Designing an antibody Fv against a DUF1871 family protein

How does a protein take hold of a surface where acidic side chains lie among oily ones? Covering the oily groups is generally favorable, but a carboxylate stripped of water needs a hydrogen bond or a positive charge in return. This is the problem posed by our site, a patch of helices and loops on a DUF1871 family protein from a Bacteroidales bacterium.

The target sequence is: MEQKVTPNSLFDQVNALLSSWNPLEVPDYVADTEYKDYVYDILDILKSGKDMESYIYNDMFVRAMGLGPSESAEREISTLCRSIENVYKEYSKSYEKY

The starting antibody Fv is: VH: QVQLQESGPGLVKPSETLSLTCTVSGGSVSSSGYSWGWIRQPPGKGLEWIGSIGHKGTTIYNPSLKSRVTISVDTSKNQFSLKMNSMTAADTAVYYCARLGWFSSSSGPYYSGSYFDYWGQGTLVTVSS VL: QSALTQPPSVSGAPGQRVAISCTGSSANIGAGVDVHWYQQLPRTAPKLLIYGNNYRPSGVPDRFSGSQSGTSASLVITGLQPEDEADYFCQSRERRRLQQVFGTGTKVTVL

Here is the predicted structure of the unmutated complex.
């Protein structure tokens, strides 16, 4: 067995991005599970083509988490959205599809 | 070994701003793995969470109070603070500061629960109408 | 904003068993969010009694135990002692709204 560990699923890759962002500042061992419910919503948004940035900012960050709006949060979320879109694009071209 | 102590005025006039400070000893407000919270208890009633602040300064507030609450941290003094604007008689309560810890289930789709493991002694704040 | 529902009071004689229920909803306890318990002696701050449904911090006697099933949790005190006369609060959080939620409180009276 090669000692490599690879993210296998779109879910795992998106969860890793949310967990790394960790806007609630939970301990690292909590972060891996804290955001999983939001990942399911994000996957649905990716498939439907709805406004992911609005969901993450308004529904997740502000409404669900109760965090305050700020210019730095807006920039972080914009960067996160681009990263998620990249993961989705590469996953659609992934080894599993060939 | 961690101890928390509230300080601030015991009497606030209606419409004024409450300002409380919690001093932490035996630990650091910057310790990763912990958040720091404010809870209040009106006389003879239950507990109400006001809000919490994480070790990097991220704040989370009770939605019903969010518009008039600010929690902040001063790492140089090892303190965190509560400001609550526009006080009314309904805000008369004992105010506690507390440390928020997390418990994470090791398996399944369970969500981490957070709990308050160390509490200050509480300070009564009376809003005189 | 919802609170977790507890009976207002329970009572028992020394040595007896009492149980305190804590009923939530599908949005908190029923979603698998753990339940914590606090003991509040008269005119004192709450003290953590049980965390993570059934774990006892150091110094809490093993006659205190907790459990969780479905949308409810329970604190059981066996071998009831006079010093157990206090208010007891459960606490959890909303799964998708990071709001800490306390129970309505239960006064335990030792007869």
């Amino acid at each position: 067995m090669e000692q490599k560990v690879t993210p296998n699923s779109l879910f795992d890759q998106v969860n890793a991005l949310l967990s790394s962002w960790n806007p609630l500042e939970v301990p690292d061992y909590v972060a891996d599970t804290e955001y999983k419910d939001y990942v399911y919503d994000i996957l649905d948004i990716l498939k439907s083509g709805k406004d992911m940035e609005s969901y993450i900012y308004n529904d997740m960050f502000v409404r669900a988490m109760g965090l305050g709006p700020s210019e730095s949060a807006e920039r972080e979320i914009s960067t996160l959205c681009r990263s998620i879109e990249n993961v989705y694009k590469e996953y659609s071209k992934s080894y599993e599809k060939y | 070994q961690v101890q928390l102590q509230e300080s601030g005025p015991g009497l606030v006039k209606p419409s004024e701003t409450l300002s409380l400070t919690c001093t932490v000893s035996g630990g650091s407000v910057s310790s990763s793995g912990y958040s720091w919270g404010w809870i209040r208890q009106p006389p003879g009633k239950g507990l109400e969470w006001i809000g919490s602040i994480g070790h990097k300064g991220t704040t989370i507030y009770n939605p019903s109070l969010k518009s008039r609450v600010t929690i902040s941290v001063d790492t140089s003094k090892n303190q965190f603070s509560l400001k609550m604007n526009s006080m009314t008689a309904a805000d008369t309560a004992v105010y506690y500061c507390a440390r928020l810890g997390w418990f994470s289930s090791s398996s399944g789709p369970y969500y981490s629960g957070s709990y308050f493991d160390y509490w200050g002694q509480g300070t009564l704040v009376t809003v005189s109408s | 904003q919802s609170a977790l529902t507890q009976p207002p009071s329970v009572s028992g004689a020394p040595g007896q068993r009492v149980a305190i229920s804590c009923t939530g909803s599908s949005a908190n306890i029923g979603a698998g969010v753990d339940v914590h318990w606090y003991q509040q002696l008269p005119r004192t701050a709450p003290k953590l009694l049980i965390y993570g449904n059934n774990y006892r911090p150091s110094g809490v006697p093993d006659r205190f135990s907790g459990s969780q099933s479905g949308t409810s949790a329970s604190l059981v005190i066996t071998g009831l002692q006079p010093e157990d006369e206090a208010d007891y609060f459960c606490q959890s959080r909303e799964r998708r709204r990071l709001q800490q939620v306390f129970g309505t409180g239960t006064k335990v009276t030792v007869l």

Every structure and every verdict on binding here is computed, not measured. Numbering runs sequentially along each chain rather than by an antibody scheme. Binder residues carry VH or VL, and residues without a prefix are the target's.

At the start, CDR-H2 surrounds the target's loop residue E25, while CDR-H3 lies against V26, P27, Y29 and V30. In CDR-L3, VL R93, VL R95 and VL R96 pair with the helical acids E34, D37 and D41. Each mutant is made from, and compared with, the best design so far, called the reference.

1. Does VH G101K + VH S112L strengthen the hold on the target? No, predicted binding gets weaker. In CDR-H3, VH G101 has no stable contact and VH S112 rests against V30. The mutant cannot be placed reliably on the target, so its contacts are unknown. Either larger side chain might disturb the loop. The starting design remains the reference.

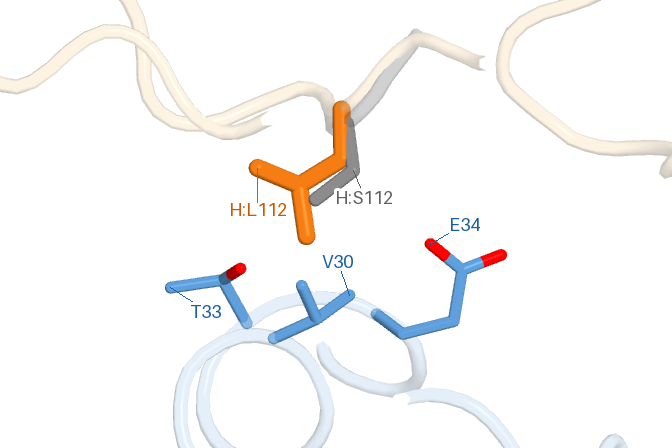
VH S112L with target V30, T33 and E34, showing the old side chain in gray, the new one in orange and the target's residues in blue. Dashes in these pictures mark polar contacts in a single prediction; a bond that most other predictions lack is treated as absent in the text.

2. Following VH K56N, how does the binder compare with the reference? It is predicted to bind far worse. The CDR-H2 lysine lies against E25 and hydrogen-bonds to it through the backbone, whereas asparagine yields no trustworthy model of the complex. A long, positive side chain plausibly suits this acidic neighbor better than a short, neutral one.

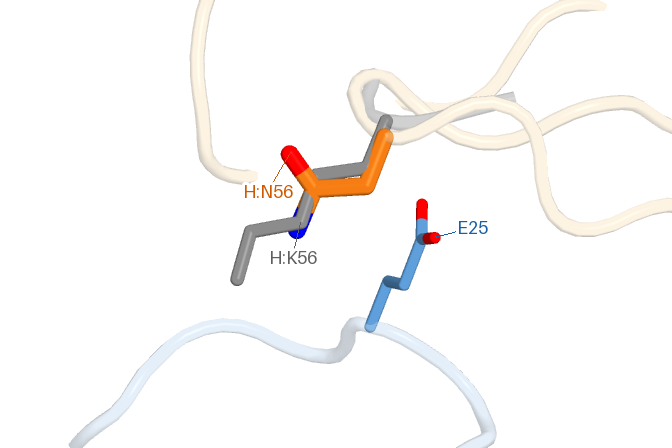
VH K56N beside target E25.

3. Would VH G54A tighten or loosen the grip? Tighten it, the prediction says. Glycine at this CDR-H2 position only grazes E25, while alanine packs against it, probably filling a small gap with its methyl group. VL L98 also gains contact with V26, although VH H55 loses its backbone hydrogen bond to E25. This mutant becomes the reference.

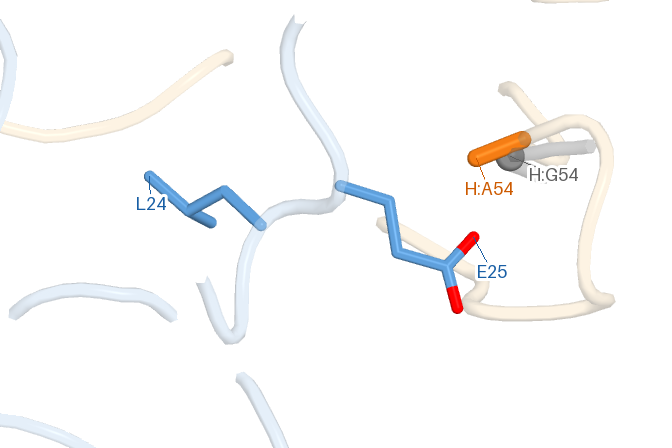
VH G54A beside target L24 and E25.

4. Had the binder carried VH T58V + VL R93H, would it have held on more firmly? No, less firmly, as modelled. In CDR-H2, valine still lies against E25 and bonds to it through the backbone, but lacks threonine's hydrogen-bonding hydroxyl. In CDR-L3, histidine gives up the salt bridge to E34. New contacts elsewhere, including a hydrogen bond from VH S112 to E34, apparently fail to compensate, and either substitution could be responsible.

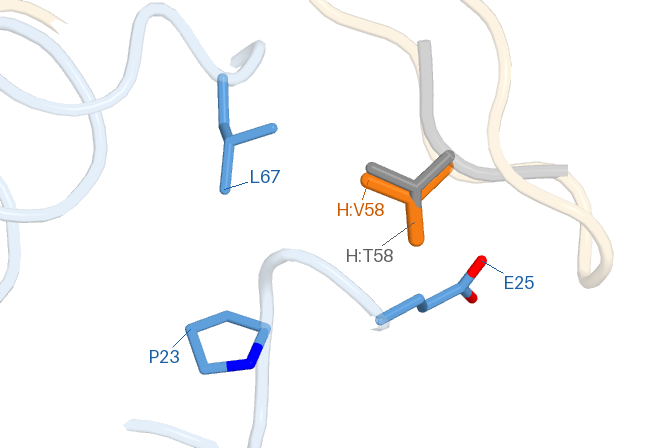
VH T58V with target P23, E25 and L67.

5. If VH A54K + VL R97F were adopted, would it be worth keeping? No, predicted binding declines sharply. In the reference, VH A54 sits against E25 and VL R97, in CDR-L3, against A64 and M65. The mutant has no dependable placement. Lysine might seem a natural partner for E25, but it may not fit, and its effect cannot be separated from the phenylalanine's.

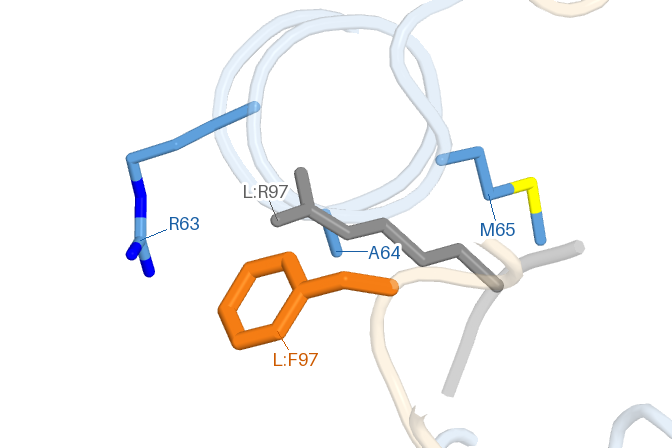
VL R97F laid onto the reference's pose, with target R63, A64 and M65.

6. Does VH S112N + VL L98P strengthen the hold? Yes, it strengthens computed binding. Asparagine keeps serine's packing against V30 and adds hydrogen bonds to T33, E34 and the V30 backbone, as befits an amide that can both donate and accept. Proline in CDR-L3 keeps leucine's contact with L24 and trades V26 for M65, while VL R96 settles against D37. The credit cannot be divided, and both substitutions enter the reference.

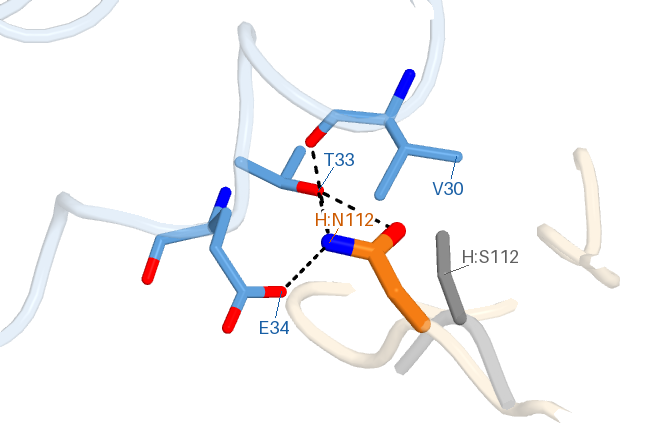
VH S112N with target V30, T33 and E34.

7. Following VH A54F + VL R93Q, how does the binder compare? It is expected to bind far worse. Alanine's contact with E25 and arginine's salt bridge to E34 are both at stake, and no reliable arrangement emerges for the mutant. The ring may crowd CDR-H2, and neutral glutamine cannot form an ion pair.

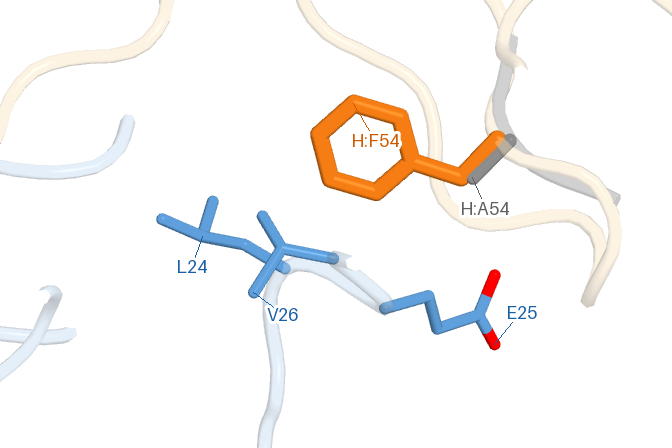
VH A54F laid onto the reference's pose, with target L24, E25 and V26.

8. Would VH G33R + VH I60E tighten or loosen the grip? Loosen it greatly, by prediction. In CDR-H1, glycine brushes P27, and arginine merely brushes P27 and Y29. In CDR-H2, isoleucine skims L24, M65 and L67, whereas glutamate presses against L24. A charge beside that oily patch may be costly, though it is not tested alone. VL R96 also loses its packing against Y38.

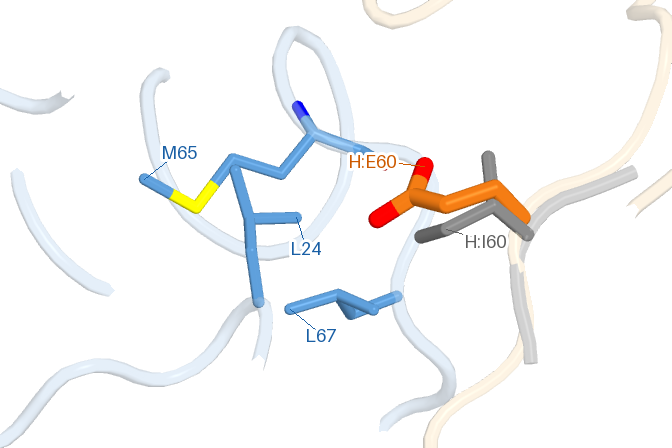
VH I60E with target L24, M65 and L67.

9. Had the binder carried VL R97K, would it have held on more firmly? No, about as firmly as before, in the model. Arginine hydrogen-bonds to the R63 backbone and rests on A64, while lysine hardly reaches A64. Those contacts seem to matter little, at least while the positive charge remains. The reference keeps arginine.

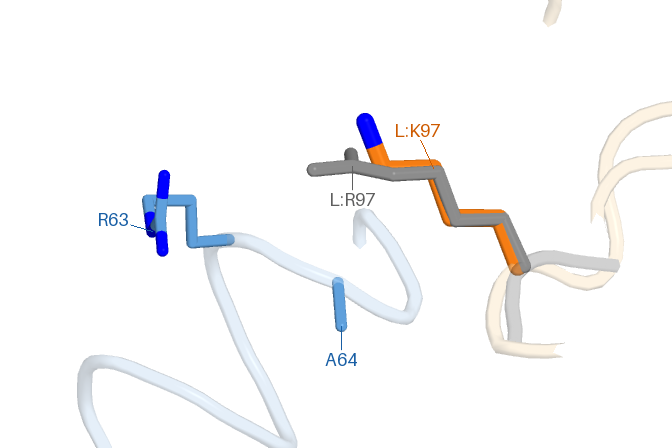
VL R97K beside target R63 and A64.

10. If VH K56Y + VL R95L were adopted, would it be worth keeping? No, computed binding falls steeply. Tyrosine preserves lysine's packing and backbone hydrogen bond with E25. Leucine touches D37 but cannot reproduce arginine's salt bridge, and VL R96 now pairs with that acid. Removing two positive charges from beside an acidic surface is a likely cause.

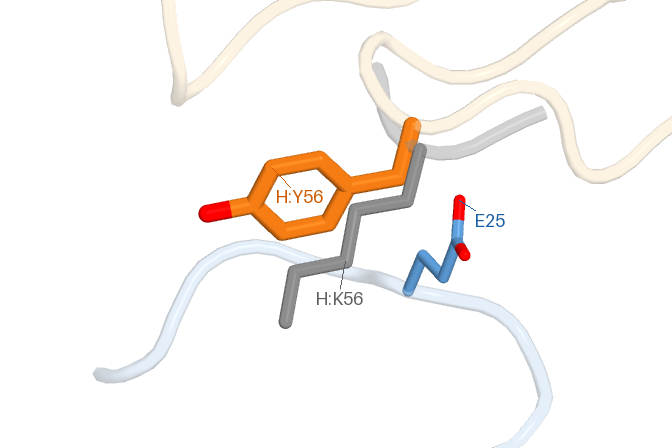
VH K56Y beside target E25.

11. Does VH W102Y + VL P98L strengthen the hold? No, predicted binding stays roughly where it was. In CDR-H3, tyrosine covers V26, P27 and V30 as tryptophan does, and keeps the backbone hydrogen bond to Y29. Leucine retains proline's contact with L24 but loses M65. Unless opposing effects cancel, either aromatic ring serves and the proline is dispensable. The reference is unchanged.

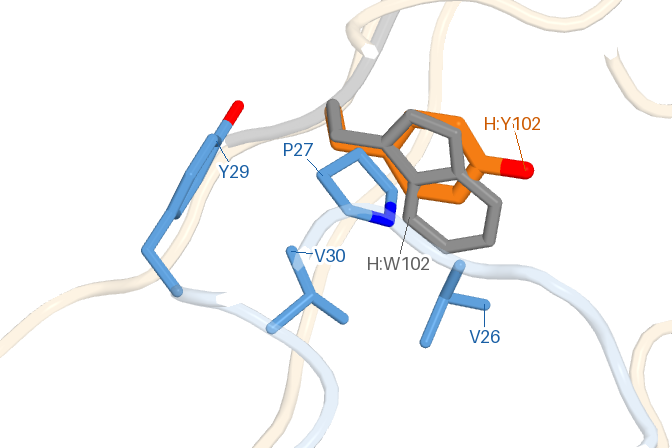
VH W102Y with target V26, P27, Y29 and V30.

12. Following VH A54L, how does the binder compare with the reference? Its modelled binding is far worse. Leucine reaches L24 as well as alanine's partner E25, but nearby VH T58 loses both its packing and its backbone hydrogen bond with E25. This lone substitution suggests a space that fits a methyl group, where more bulk pushes the neighbors apart.

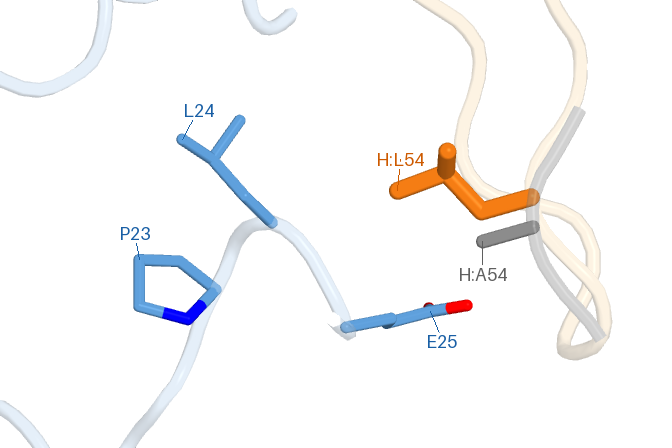
VH A54L with target P23, L24 and E25.

13. Would VH S32R + VL R95F tighten or loosen the grip? It is predicted to loosen it greatly. In CDR-H1, serine grazes P27 and arginine finds no lasting partner. Phenylalanine replaces the salt bridge to D37 with simple packing. VH Y111 and VL R96 both form new bonds to D37, but the latter loses its packing against Y38. Net charge is unchanged, so where a charge sits probably matters.

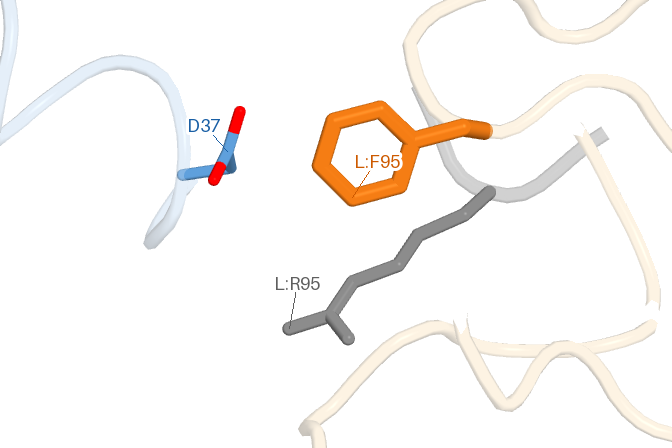
VL R95F beside target D37.

14. Had the binder carried VH G33N + VH S104E, would it have held on more firmly? Yes, more firmly, by computation. Asparagine lightly touches Y29 as well as glycine's neighbor P27, and glutamate in CDR-H3 lies against Y29 as serine does. VL Q99 gains a hydrogen bond to the M65 backbone, while VH N112 loses its bond to E34. These contacts do not clearly explain the gain. Both substitutions join the reference.

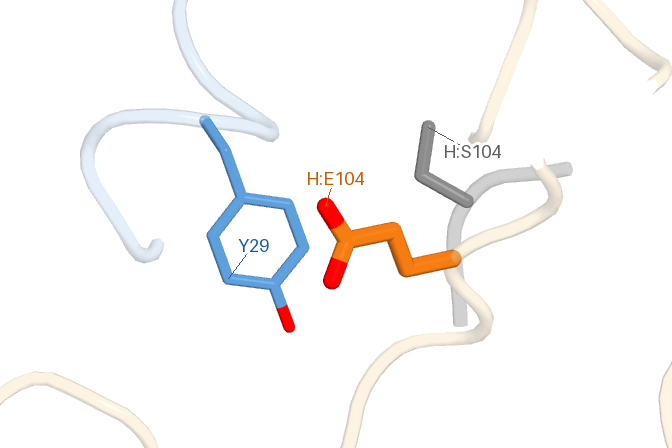
VH S104E beside target Y29.

15. If VH T58Y + VH Y111F were adopted, would it be worth keeping? No, predicted binding drops a long way. VH Y58 still touches E25 but loses threonine's side-chain and backbone hydrogen bonds to it, perhaps because the ring is too large. In CDR-H3, VH Y111 skims V30, T33 and E34, whereas phenylalanine sets a nonpolar ring against E34. The bonds from CDR-L3 to the D37 and M65 backbones also disappear.

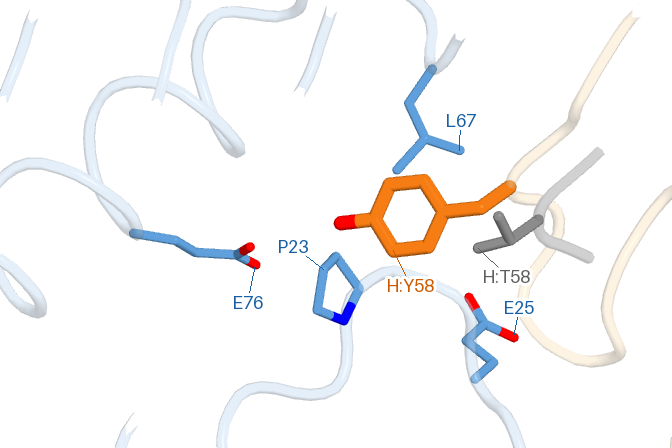
VH T58Y with target P23, E25, L67 and E76.

16. Does VH Y111A + VL P98L strengthen the hold? No, modelled binding weakens. Alanine loses tyrosine's light contacts. Leucine keeps proline's partners, L24 and M65, and adds a backbone hydrogen bond with A64. Although VH N112 regains E34, CDR-L3 loses hydrogen bonds to Y55 and to the D37 and M65 backbones. Since mutant 11 tolerates this leucine, suspicion falls on the missing ring, without proof.

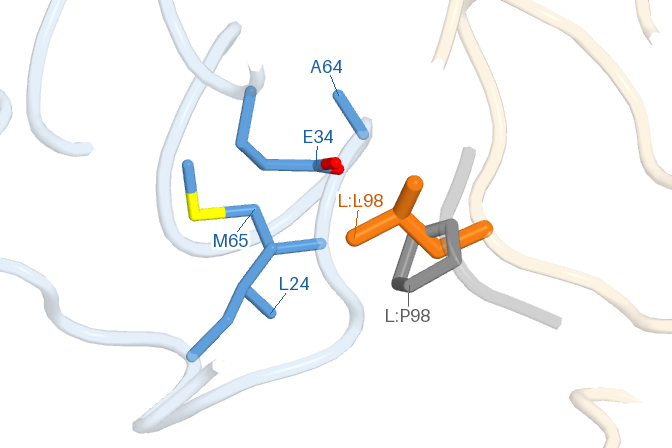
VL P98L with target L24, E34, A64 and M65.

17. Following VL R93D, how does the binder compare? It is computed to bind worse. Arginine's salt bridge to E34 vanishes, and aspartate makes no stable contact, as one would expect of an acid facing another acid. VH N112 recovers its bond to E34, while VL Q99 lets go of M65. With only one substitution involved, this argues for a positive charge here.

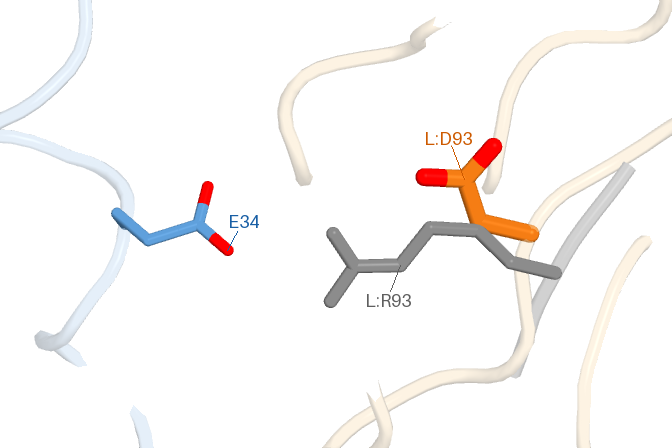
VL R93D beside target E34.

18. Would VH I60R + VL R97H tighten or loosen the grip? Loosen it a great deal, the model indicates. Both original residues touch the target only lightly, while the new arginine packs against L24 and the histidine against A64. Meanwhile, VL R96 loses its hydrogen bond to the D37 backbone. As in mutant 8, a charge against L24 may be unwelcome, but the second substitution leaves this uncertain.

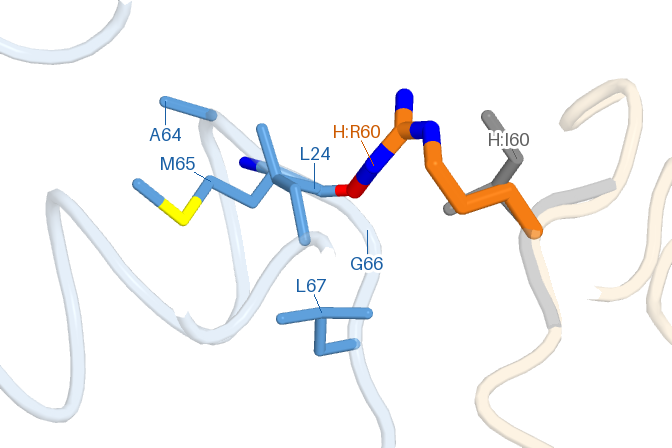
VH I60R with target L24, A64, M65, G66 and L67.

The best design overall is mutant 14, which carries VH G33N + VH G54A + VH S104E + VH S112N + VL L98P. It is predicted to bind far better than the start, and its interface is modelled with confidence.

Its sequence is: VH: QVQLQESGPGLVKPSETLSLTCTVSGGSVSSSNYSWGWIRQPPGKGLEWIGSIAHKGTTIYNPSLKSRVTISVDTSKNQFSLKMNSMTAADTAVYYCARLGWFESSSGPYYNGSYFDYWGQGTLVTVSS VL: QSALTQPPSVSGAPGQRVAISCTGSSANIGAGVDVHWYQQLPRTAPKLLIYGNNYRPSGVPDRFSGSQSGTSASLVITGLQPEDEADYFCQSRERRRPQQVFGTGTKVTVL

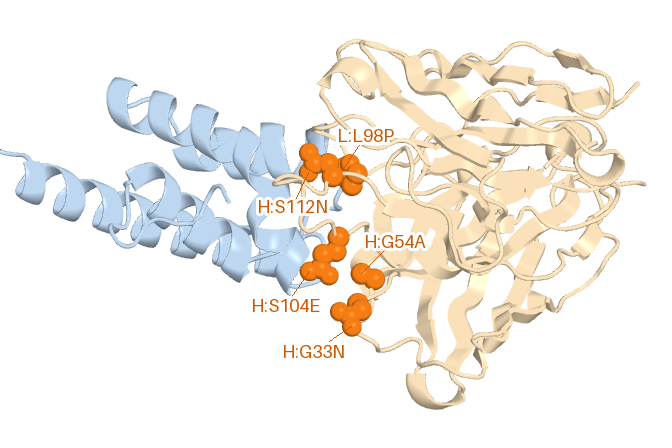
The final complex, with the target in pale blue, the binder in pale orange and the side chains that differ from the start as orange spheres.

What, then, does this target want? Around E25, the predictions favor a closely fitted CDR-H2, with a methyl group at VH A54, a long positive side chain at VH K56 and probably a small hydroxyl-bearing one at VH T58. Along E34, D37 and D41, they favor the arginines VL R93, VL R95 and VL R96, though only the first is tested alone and the case for the last rests on its contacts.

For the oily patches, they favor an aromatic ring at VH 102 over V26, P27 and V30, and a nonpolar residue at VL 98 against L24. VH N33, VH E104 and VH N112 are supported only as members of pairs, and the last is not among the final model's main contacts. The predictions argue against bulk at VH 54, asparagine at VH 56 and an acid at VL 93. More tentatively, they warn against charge at VH 60, a nonpolar residue at VL 95 and loss of the ring at VH 111.